# Rewriting an antibody interface, one substitution at a time

The target is a translation elongation factor-like protein from Chloroflexota, and the sequence used here may be only one of its domains.

Target sequence: MTNGERIGEVTHYYNKISVAVVKLSQDLKVGDSVHFLGRHTDLQQEITSMQIEHQSVTEVTAGDEVAIKVKQRVRRGDSVFKLTEE

Starting antibody, heavy and light variable domains: VH: QVQLVQSGAEVKKPGASVKVSCKASGYTFTSYFISWVRQAPGQGLEWMGVIYGPDLVAYAQKLQGRVTMTTDTSTSTAYMELRSLRSDDTAVYYCARRTHYAMDVWGQGTTVTVSS VL: DIQMTQSPSSLSASVGDRVTITCRASEDVSKYLSWYQQKPGKAPKLLIYAASKLHTGVPSRFSGSGSGTDFTLTISSLQPEDFATYYCQQYSTGITFGQGTKLEIK

Co-folded model of the target and the binder:
């Protein structure tokens, strides 16, 4: 196991509430560890909350956009990886 | 068997640029990040940035605008270029293979000396 | 930026001693912490990742613990080859290293 799986891309960031909107190509759940990586971003965190259309969810399937609380600024176009153990 | 071999020592004047190479062998080059770390004489380690494949790069904020990291996948080689050199850029520059968790294999280091 | 502060900056110990080195983060880094060993003139070597996971080939006398802001590296019975400088490194937000802890022979 080398890295983790690229599972999506940041499509928008709401600075006032520290929320990233992520288009997912894989499933994601609260408690998963993710790595945001881009030109100005190198952030790893656990998923603590997710929302779809202002409603909290604990799991999201591939194909959806999901709002994720992030501990630091991320940028449109940043890659999102779901971490796997070696 | 996994190995990173860096280019040789450099002596530069302030205002010049330096480009350090890091040749990887023994693993699938495109499956891992390459990170660059430097260490000034008698000092600790300072992270410079990371590159993943040809298109994903992240730089340390204090180096934004002065550093460029690239790869050549056909030769499994990573490059780090630091421009507008100052005397406080004198350091040993390391490349390292990075997983999401850690820098698990390191190059031997390249000494760059910047003096007027 | 997340500041990483190691304690102590240096210490002297004898072969066979139990040694503990601490690392404190200025903000929560969860378990996103690694430990490295560096000998003079050499590149660092990875010891511990994810706060407590031993890297392949690292002797079992090394262990790591902690989460959040407070982390420790423990060497249970010091060996002659363990005299080196040790660095912690967070990878939660960007990458920052602690200032290092120099472990010297008494």
């Amino acid at each position: 196991m080398t890295n983790g799986e690229r599972i999506g891309e940041v499509t928008h960031y709401y600075n006032k509430i520290s929320v990233a909107v992520v288009k997912l190509s894989q499933d994601l759940k609260v408690g998963d560890s993710v790595h945001f990586l881009g030109r100005h971003t190198d952030l790893q965190q656990e998923i603590t909350s997710m929302q779809i259309e202002h409603q909290s969810v604990t799991e999201v399937t591939a194909g959806d956009e999901v709002a994720i609380k992030v501990k630091q600024r991320v940028r449109r176009g940043d890659s999102v990886f779901k971490l796997t153990e070696e | 068997q996994v190995q990173l071999v860096q280019s040789g020592a450099e002596v530069k004047k302030p205002g010049a640029s330096v480009k350090v190479s890091c040749k990887a062998s023994g693993y699938t080059f495109t499956s891992y990040f390459i990170s660059w770390v430097r260490q000034a004489p008698g000092q600790g380690l300072e992270w410079m940035g990371v590159i993943y494949g040809p298109d994903l790069v992240a730089y340390a904020q204090k180096l934004q605008g002065r550093v460029t990291m690239t790869t050549d996948t056909s030769t499994s080689t990573a490059y780090m270029e630091l421009r507008s050199l100052r005397s406080d850029d004198t350091a040993v520059y390391y490349c390292a293979r990075r997983t999401h968790y850690a820098m698990d294999v390191w190059g031997q280091g390249t000494t760059v000396t910047v003096s007027s | 930026d997340i500041q990483m502060t190691q304690s102590p900056s240096s210490l002297s110990a004898s072969v066979g001693d139990r040694v503990t080195i601490t690392c404190r983060a200025s903000e929560d880094v969860s378990k996103y912490l690694s430990w490295y060993q560096q000998k003079p003139g050499k590149a660092p070597k990875l010891l511990i990742y994810a706060a407590s996971k031993l890297h392949t080939g690292v002797p079992s006398r090394f262990s790591g613990s902690g989460s959040g802001t407070d982390f420790t590296l423990t060497i249970s019975s010091l060996q002659p080859e363990d005299f080196a400088t040790y660095y912690c490194q967070q990878y939660s937000t960007g990458i920052t290293f602690g200032q290092g802890t120099k472990l010297e022979i008494k």

Residues are numbered sequentially along each chain. What this article calls stronger or weaker binding is a computer's prediction, as are the structures; none of it has been measured.

## Light p.Asp28Tyr

Weaker or stronger: the binder with light p.Asp28Tyr? Neither; predicted binding stays about level with the starting design, which remains the current lead.

Light Asp28 sits in CDR-L1 and has no steady contact with the target. Tyr28 is much larger and aromatic, yet in the model it only grazes the target's Lys71. A bigger side chain probably adds little when it finds so little surface to cover.

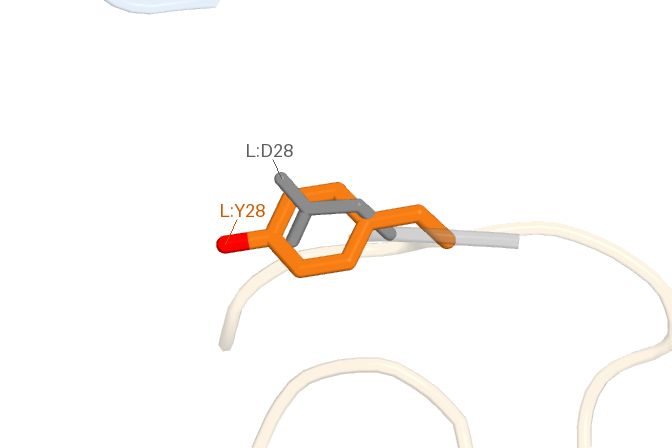
Close-up of light p.Asp28Tyr, with the old side chain in gray and the new one in orange; no target residue, which would be blue, is close enough to be drawn. Only one of the repeated predictions is pictured each time, with dashes for its possible hydrogen bonds; some don't hold up in repeat predictions, and the text doesn't count them.

## Heavy p.Tyr101Lys

What consequence does heavy p.Tyr101Lys have for the binding of the antibody to the target? Almost none; predicted binding is about the same, and the starting design stays in front.

Heavy Tyr101 is in CDR-H3. Its side chain hydrogen-bonds to the backbone of the target's Glu85 and lies against Glu85 and Glu86. Lys101 replaces all of this with a salt bridge to Glu85. A positive charge suits this acidic end of the target, but the tyrosine's contacts are given up to get it, so the exchange plausibly comes out even.

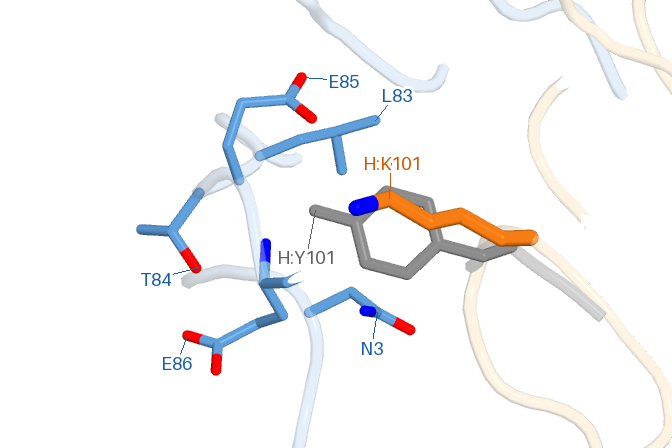
Close-up of heavy p.Tyr101Lys beside the target's Asn3, Leu83, Thr84, Glu85 and Glu86.

## Heavy p.Arg98Thr

Quick question: does heavy p.Arg98Thr make the antibody bind the target better? No, it is predicted to bind worse, and the substitution is dropped.

Heavy Arg98, also in CDR-H3, forms a salt bridge with the target's Asp42. Threonine is shorter and uncharged, so that bridge is gone, and Thr98 merely brushes Asn3. The model shows some compensation: heavy Tyr32 hydrogen-bonds to the backbone of Met1, heavy Phe33 packs against Asn3, and the backbone of heavy His100 bonds to Asn3. Meanwhile, heavy Tyr101 loses its bond to the backbone of Glu85. The likeliest reason for the drop is that Asp42 has lost its charged partner.

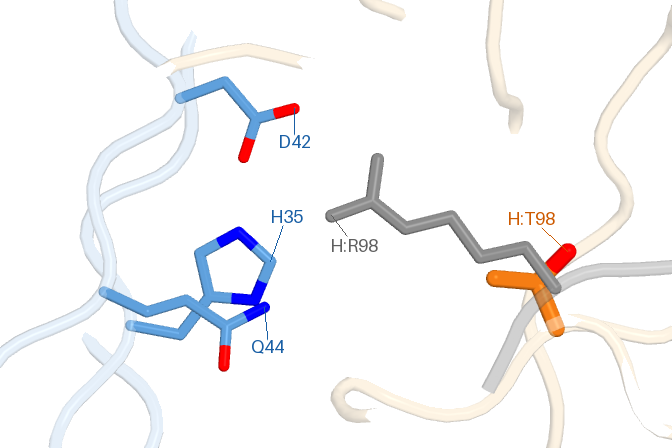
Close-up of heavy p.Arg98Thr beside the target's His35, Asp42 and Gln44.

## Heavy p.Tyr101Leu

I would appreciate it if you could let me know whether heavy p.Tyr101Leu tends to improve or spoil binding to the target. It seems to do neither: the prediction is about equal, and the starting design is still the current lead.

This step returns to the CDR-H3 position that took a lysine earlier. Leucine cannot make the tyrosine's side-chain hydrogen bond to the backbone of Glu85, and in the model it has no steady contact with the target at all. Since losing everything here costs so little, the tyrosine's contacts were probably not contributing much.

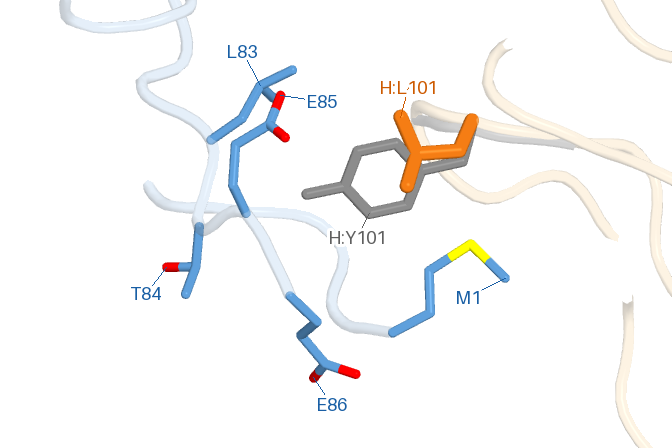
Close-up of heavy p.Tyr101Leu beside the target's Met1, Leu83, Thr84, Glu85 and Glu86.

## Heavy p.Leu56Ile

True or false: the heavy p.Leu56Ile variant binds the target less tightly than the current lead does. False; predicted binding is roughly equal, and the leucine stays.

Heavy Leu56 is in CDR-H2, resting on the target's Leu37, Ser79 and Phe81. Isoleucine is just as greasy but shaped differently, and it keeps only the contact with Leu37. Elsewhere, heavy Asp104 comes to rest on Met1, while heavy Tyr101 loses its bond to the backbone of Glu85. The contacts alone would suggest a small loss, and they do not explain why none is predicted.

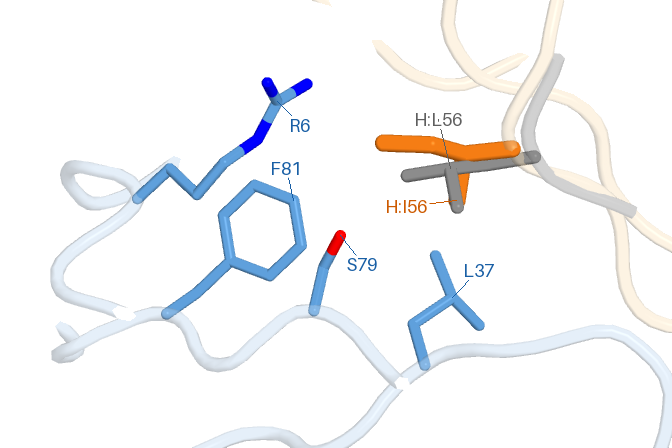
Close-up of heavy p.Leu56Ile beside the target's Arg6, Leu37, Ser79 and Phe81.

## Light p.Thr93Ile

Could you give me your best estimate of whether light p.Thr93Ile strengthens, weakens or preserves binding to the target? It strengthens it, by this computed estimate, so Ile93 is carried forward in the new current lead.

Light Thr93 is in CDR-L3, where it packs against the target's Gln72. Isoleucine is larger and more hydrophobic, and it covers Lys71 as well as Gln72. Nearby in CDR-L1, light Asp28 now forms a salt bridge with Lys71, and the side chain of light Tyr32 bonds to the backbone of Gln45 and Glu46. Heavy Tyr101 loses its bond to the backbone of Glu85. The extra greasy surface probably helps, though the changes in CDR-L1 may share in the gain.

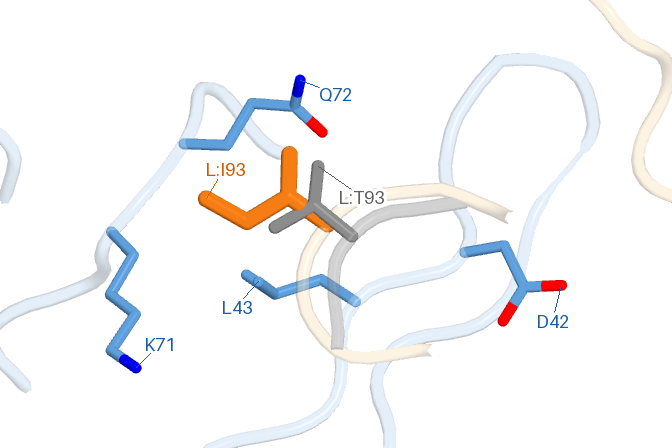
Close-up of light p.Thr93Ile beside the target's Asp42, Leu43, Lys71 and Gln72.

## Heavy p.Tyr101Trp

Weaker or stronger: the binder with heavy p.Tyr101Trp? Stronger, according to the prediction, and Trp101 joins light Ile93 in the current lead.

With Ile93 in place, heavy Tyr101 is modelled against the target's Asn3, its side chain bonded to the backbone of Thr84. Tryptophan keeps both contacts and also packs against Leu83, Thr84 and Glu85. Light Tyr32 gains packing and a hydrogen bond at Glu46. In exchange, heavy Gln64 loses its bond to the backbone of Arg39, and light Asp28 loses its salt bridge with Lys71. The broader aromatic surface is a reasonable explanation: lysine and leucine, which lack it, brought no gain here.

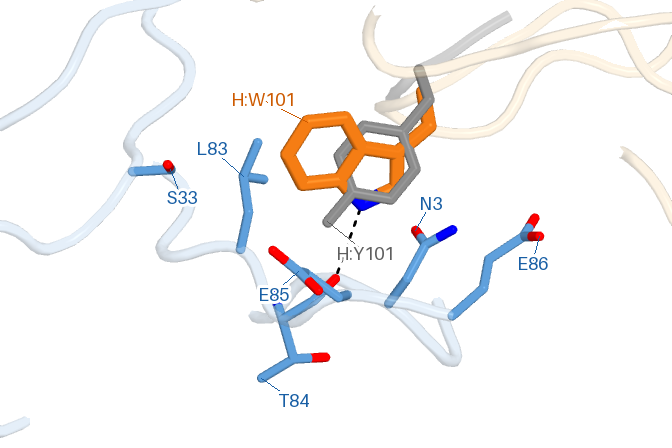
Close-up of heavy p.Tyr101Trp beside the target's Asn3, Ser33, Leu83, Thr84, Glu85 and Glu86.

## Heavy p.Tyr52Leu

What consequence does heavy p.Tyr52Leu have for the binding of the antibody to the target? Hardly any; predicted binding is about unchanged, and Tyr52 is kept.

Heavy Tyr52, in CDR-H2, packs against the target's Phe81. Leucine is smaller and not aromatic, and here it settles on nothing. Heavy Phe33 also loses its packing on His35, while the salt bridge between light Asp28 and Lys71 returns. The tyrosine's contact with Phe81 appears to be worth little in the prediction.

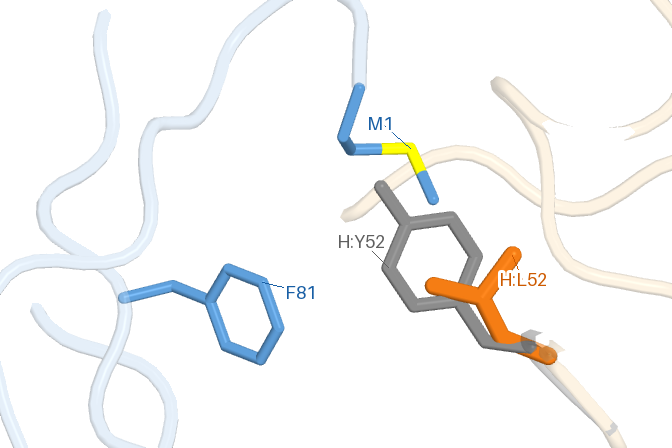
Close-up of heavy p.Tyr52Leu beside the target's Met1 and Phe81.

## Heavy p.Ala58Leu

Quick question: does heavy p.Ala58Leu make the antibody bind the target better? No, predicted binding stays about the same, and the alanine remains in the current lead.

Heavy Ala58, in CDR-H2, only skims the target's Leu37, Gly38 and Arg39. The longer leucine packs on His40 and Asp42. Other contacts appear too: heavy Leu56 on Gly38, light Asp28 in a salt bridge with Lys71, and light Lys31 hydrogen-bonded to Ser33. So many additions might be expected to help, and the contacts do not show why they don't.

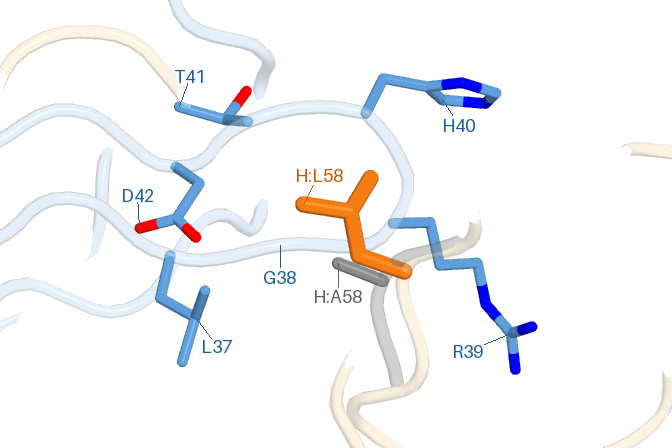
Close-up of heavy p.Ala58Leu beside the target's Leu37, Gly38, Arg39, His40, Thr41 and Asp42.

## Heavy p.Arg98Tyr / light p.Val29Ile / light p.Tyr49Phe

I would appreciate it if you could let me know whether heavy p.Arg98Tyr / light p.Val29Ile / light p.Tyr49Phe tends to improve or spoil binding to the target. It tends to spoil it, by prediction, and none of the three is kept.

Heavy Tyr98 gives up the salt bridge with the target's Asp42, packing on His35 and hydrogen-bonding to Gln44 instead. Light Ile29, in CDR-L1, grazes Lys71 just as the valine did. Light Phe49, in the framework, loses the tyrosine's packing on Glu86 and only touches Glu85 in passing. Light Tyr32 gains Ser33, and heavy Phe33 loses His35. The three came together, so the blame cannot be assigned firmly, but losing the charge pair at Asp42 also went with weaker predicted binding when threonine stood at 98.

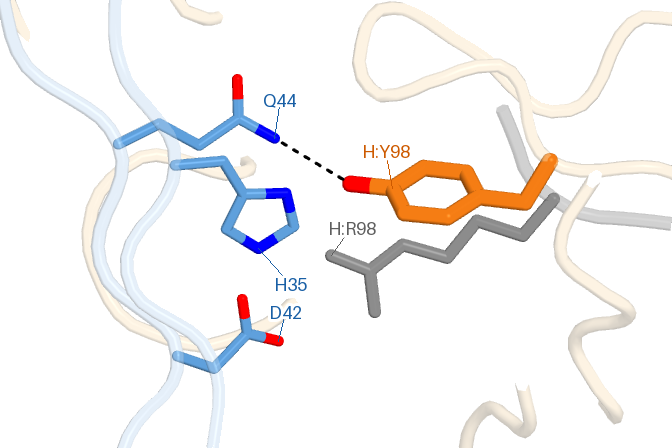
Close-up of heavy p.Arg98Tyr beside the target's His35, Asp42 and Gln44.

## Heavy p.Tyr52Asn

True or false: the heavy p.Tyr52Asn variant binds the target less tightly than the current lead does. False; the two are predicted to be roughly equal, and Tyr52 stays.

Asparagine is small and polar, and it leaves the target's Phe81 uncovered without finding a steady contact of its own. Heavy Phe33 again loses His35. This matches the leucine result at the same CDR-H2 position: the packing on Phe81 seems dispensable.

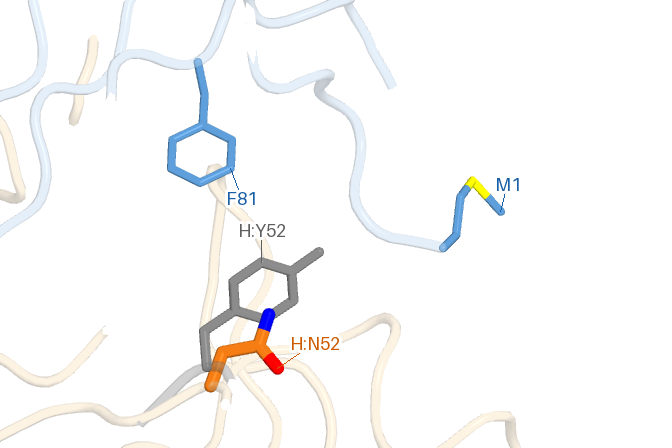
Close-up of heavy p.Tyr52Asn beside the target's Met1 and Phe81.

## Heavy p.Ser31Ile / heavy p.Trp101Gln / light p.Gly94Arg

Could you give me your best estimate of whether heavy p.Ser31Ile / heavy p.Trp101Gln / light p.Gly94Arg strengthens, weakens or preserves binding to the target? It roughly preserves it, by this computed estimate, and the current lead is unchanged.

Heavy residue 31, in CDR-H1, has no steady contact as serine or as isoleucine. Heavy Gln101 gives up the tryptophan's packing on the target's Asn3, Leu83, Thr84 and Glu85, along with its bond to the backbone of Thr84, and only brushes Glu85. Light Arg94, in CDR-L3, keeps the glycine's backbone-to-backbone hydrogen bond with Asp42. Losing the tryptophan might be expected to hurt; something in the trio may offset it, but the contacts do not reveal what.

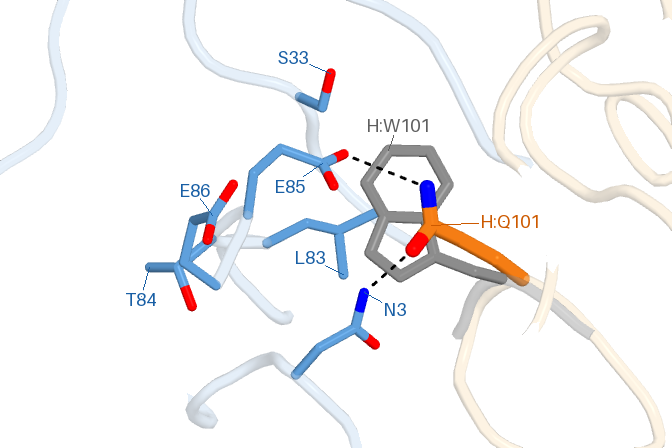
Close-up of heavy p.Trp101Gln beside the target's Asn3, Ser33, Leu83, Thr84, Glu85 and Glu86.

## Light p.Ser52Asp

Weaker or stronger: the binder with light p.Ser52Asp? Neither; the prediction is about level, and the serine stays.

Light Ser52 is in CDR-L2 and has no steady contact with the target. Aspartate brings a negative charge but finds no partner either. With nothing within reach before or after, a flat result is unsurprising.

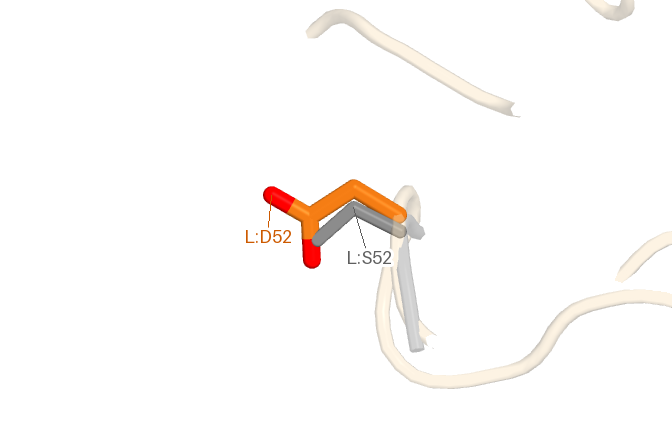
Close-up of light p.Ser52Asp, with no target residue close enough to be drawn.

## Heavy p.Tyr52Leu / heavy p.Ala58Leu / light p.Gly94Phe

What consequence does heavy p.Tyr52Leu / heavy p.Ala58Leu / light p.Gly94Phe have for the binding of the antibody to the target? Binding is predicted to become stronger, and all three are carried forward alongside light Ile93 and heavy Trp101.

Heavy Leu52, which touched nothing steadily when introduced alone, now packs on the target's Leu37 and Gly38. Heavy Leu58 covers Arg39, His40 and Asp42. Light Phe94 packs on His40 and Asp42 while keeping the backbone-to-backbone bond with Asp42. Around them, heavy Tyr32 reaches Met1, heavy Leu56 packs on Arg39, and the backbone of heavy Asp55 bonds to Arg39; heavy Phe33 loses His35. Neither leucine gave a gain alone, and Phe94 was never tried by itself, so the credit belongs to the set. Together they probably bury more of this stretch than any one of them could.

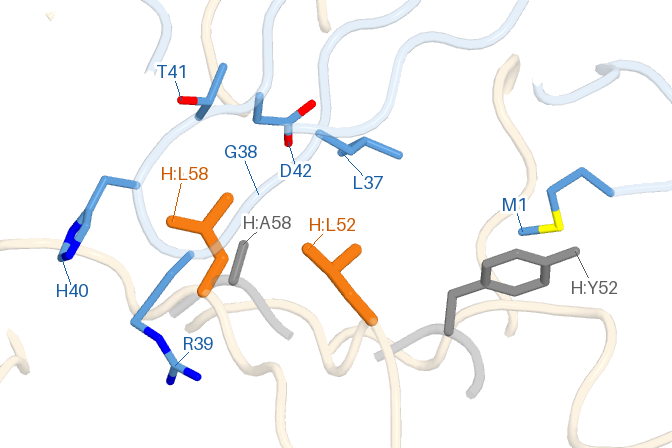
Close-up of heavy p.Tyr52Leu and heavy p.Ala58Leu beside the target's Met1, Leu37, Gly38, Arg39, His40, Thr41 and Asp42.

## Light p.Tyr91Glu

Quick question: does light p.Tyr91Glu make the antibody bind the target better? No, it is predicted to bind far worse, and Tyr91 is kept.

Light Tyr91, in CDR-L3, packs against the target's Gln44. With glutamate there, the modelling no longer settles on a trustworthy arrangement of the two proteins, so no new contacts can be described. Glutamate swaps a broad aromatic ring for a smaller, negatively charged group, which is probably a poor replacement for packing at this spot.

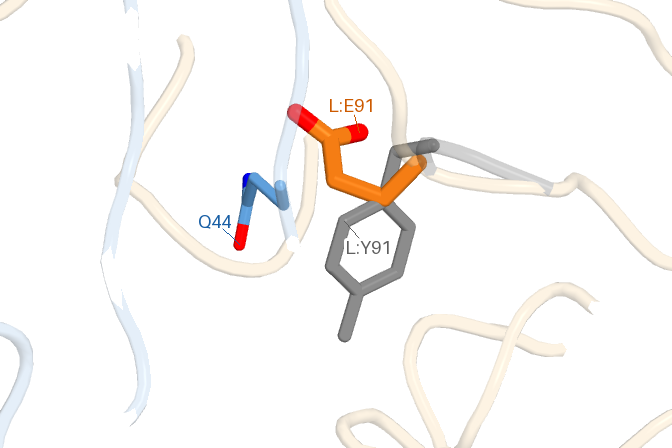
Close-up of light p.Tyr91Glu beside the target's Gln44, with the variant laid onto the earlier design's pose.

## Heavy p.Asp55Pro

I would appreciate it if you could let me know whether heavy p.Asp55Pro tends to improve or spoil binding to the target. It seems to do neither; predicted binding is about the same, and Asp55 stays.

In the current lead, the backbone of heavy Asp55, in CDR-H2, hydrogen-bonds to the target's Arg39. Proline loses that bond and makes no steady contact in its place. The single bond appears to matter little to the prediction.

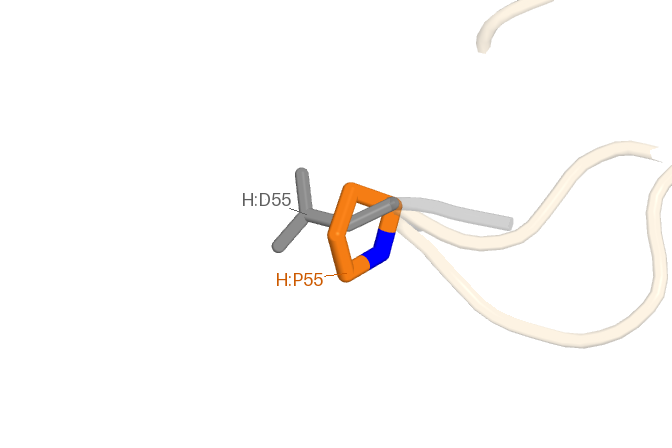
Close-up of heavy p.Asp55Pro, with no target residue close enough to be drawn.

## Where the design ends up

The best design overall carries five substitutions: heavy p.Tyr52Leu / heavy p.Ala58Leu / heavy p.Tyr101Trp / light p.Thr93Ile / light p.Gly94Phe. It is predicted to bind far better than the starting antibody, and its modelled interface is a confident one.

Final antibody, heavy and light variable domains: VH: QVQLVQSGAEVKKPGASVKVSCKASGYTFTSYFISWVRQAPGQGLEWMGVILGPDLVLYAQKLQGRVTMTTDTSTSTAYMELRSLRSDDTAVYYCARRTHWAMDVWGQGTTVTVSS VL: DIQMTQSPSSLSASVGDRVTITCRASEDVSKYLSWYQQKPGKAPKLLIYAASKLHTGVPSRFSGSGSGTDFTLTISSLQPEDFATYYCQQYSIFITFGQGTKLEIK

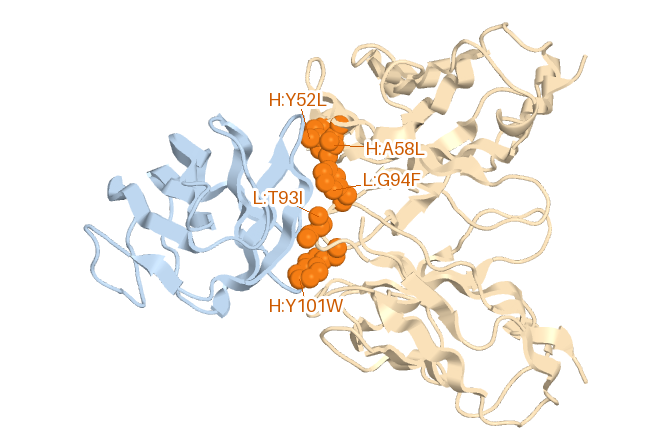
The whole final complex, with the target in pale blue, the antibody in pale orange, and the side chains that differ from the start as orange spheres.

## What this target wants from a binder

The predictions favor keeping an aromatic side chain at light 91, against the target's Gln44. Glutamate there brought the largest predicted loss, though no other replacement was tried.

They also favor a positive charge at heavy 98, facing Asp42. Both uncharged replacements went with weaker predicted binding, although the tyrosine arrived with two other substitutions.

At light 93, a greasy, branched side chain that covers Lys71 and Gln72 is favored over the smaller threonine. At heavy 101, a broad aromatic that reaches Asn3 and Leu83 looks best. That preference is softer, since glutamine held level there as part of a trio.

Along the stretch from Leu37 to Asp42, hydrophobic side chains at heavy 52, heavy 58 and light 94 are favored as a group. The two leucines did nothing measurable in the predictions when introduced singly, and the phenylalanine's own share is unknown.

What to avoid is removing the charge that meets Asp42, or putting an acid where light Tyr91 packs. There is also little to expect from changing residues that have no steady contact, as at light 28 and light 52. Finally, a new contact is no guarantee: several substitutions gained one without any predicted improvement.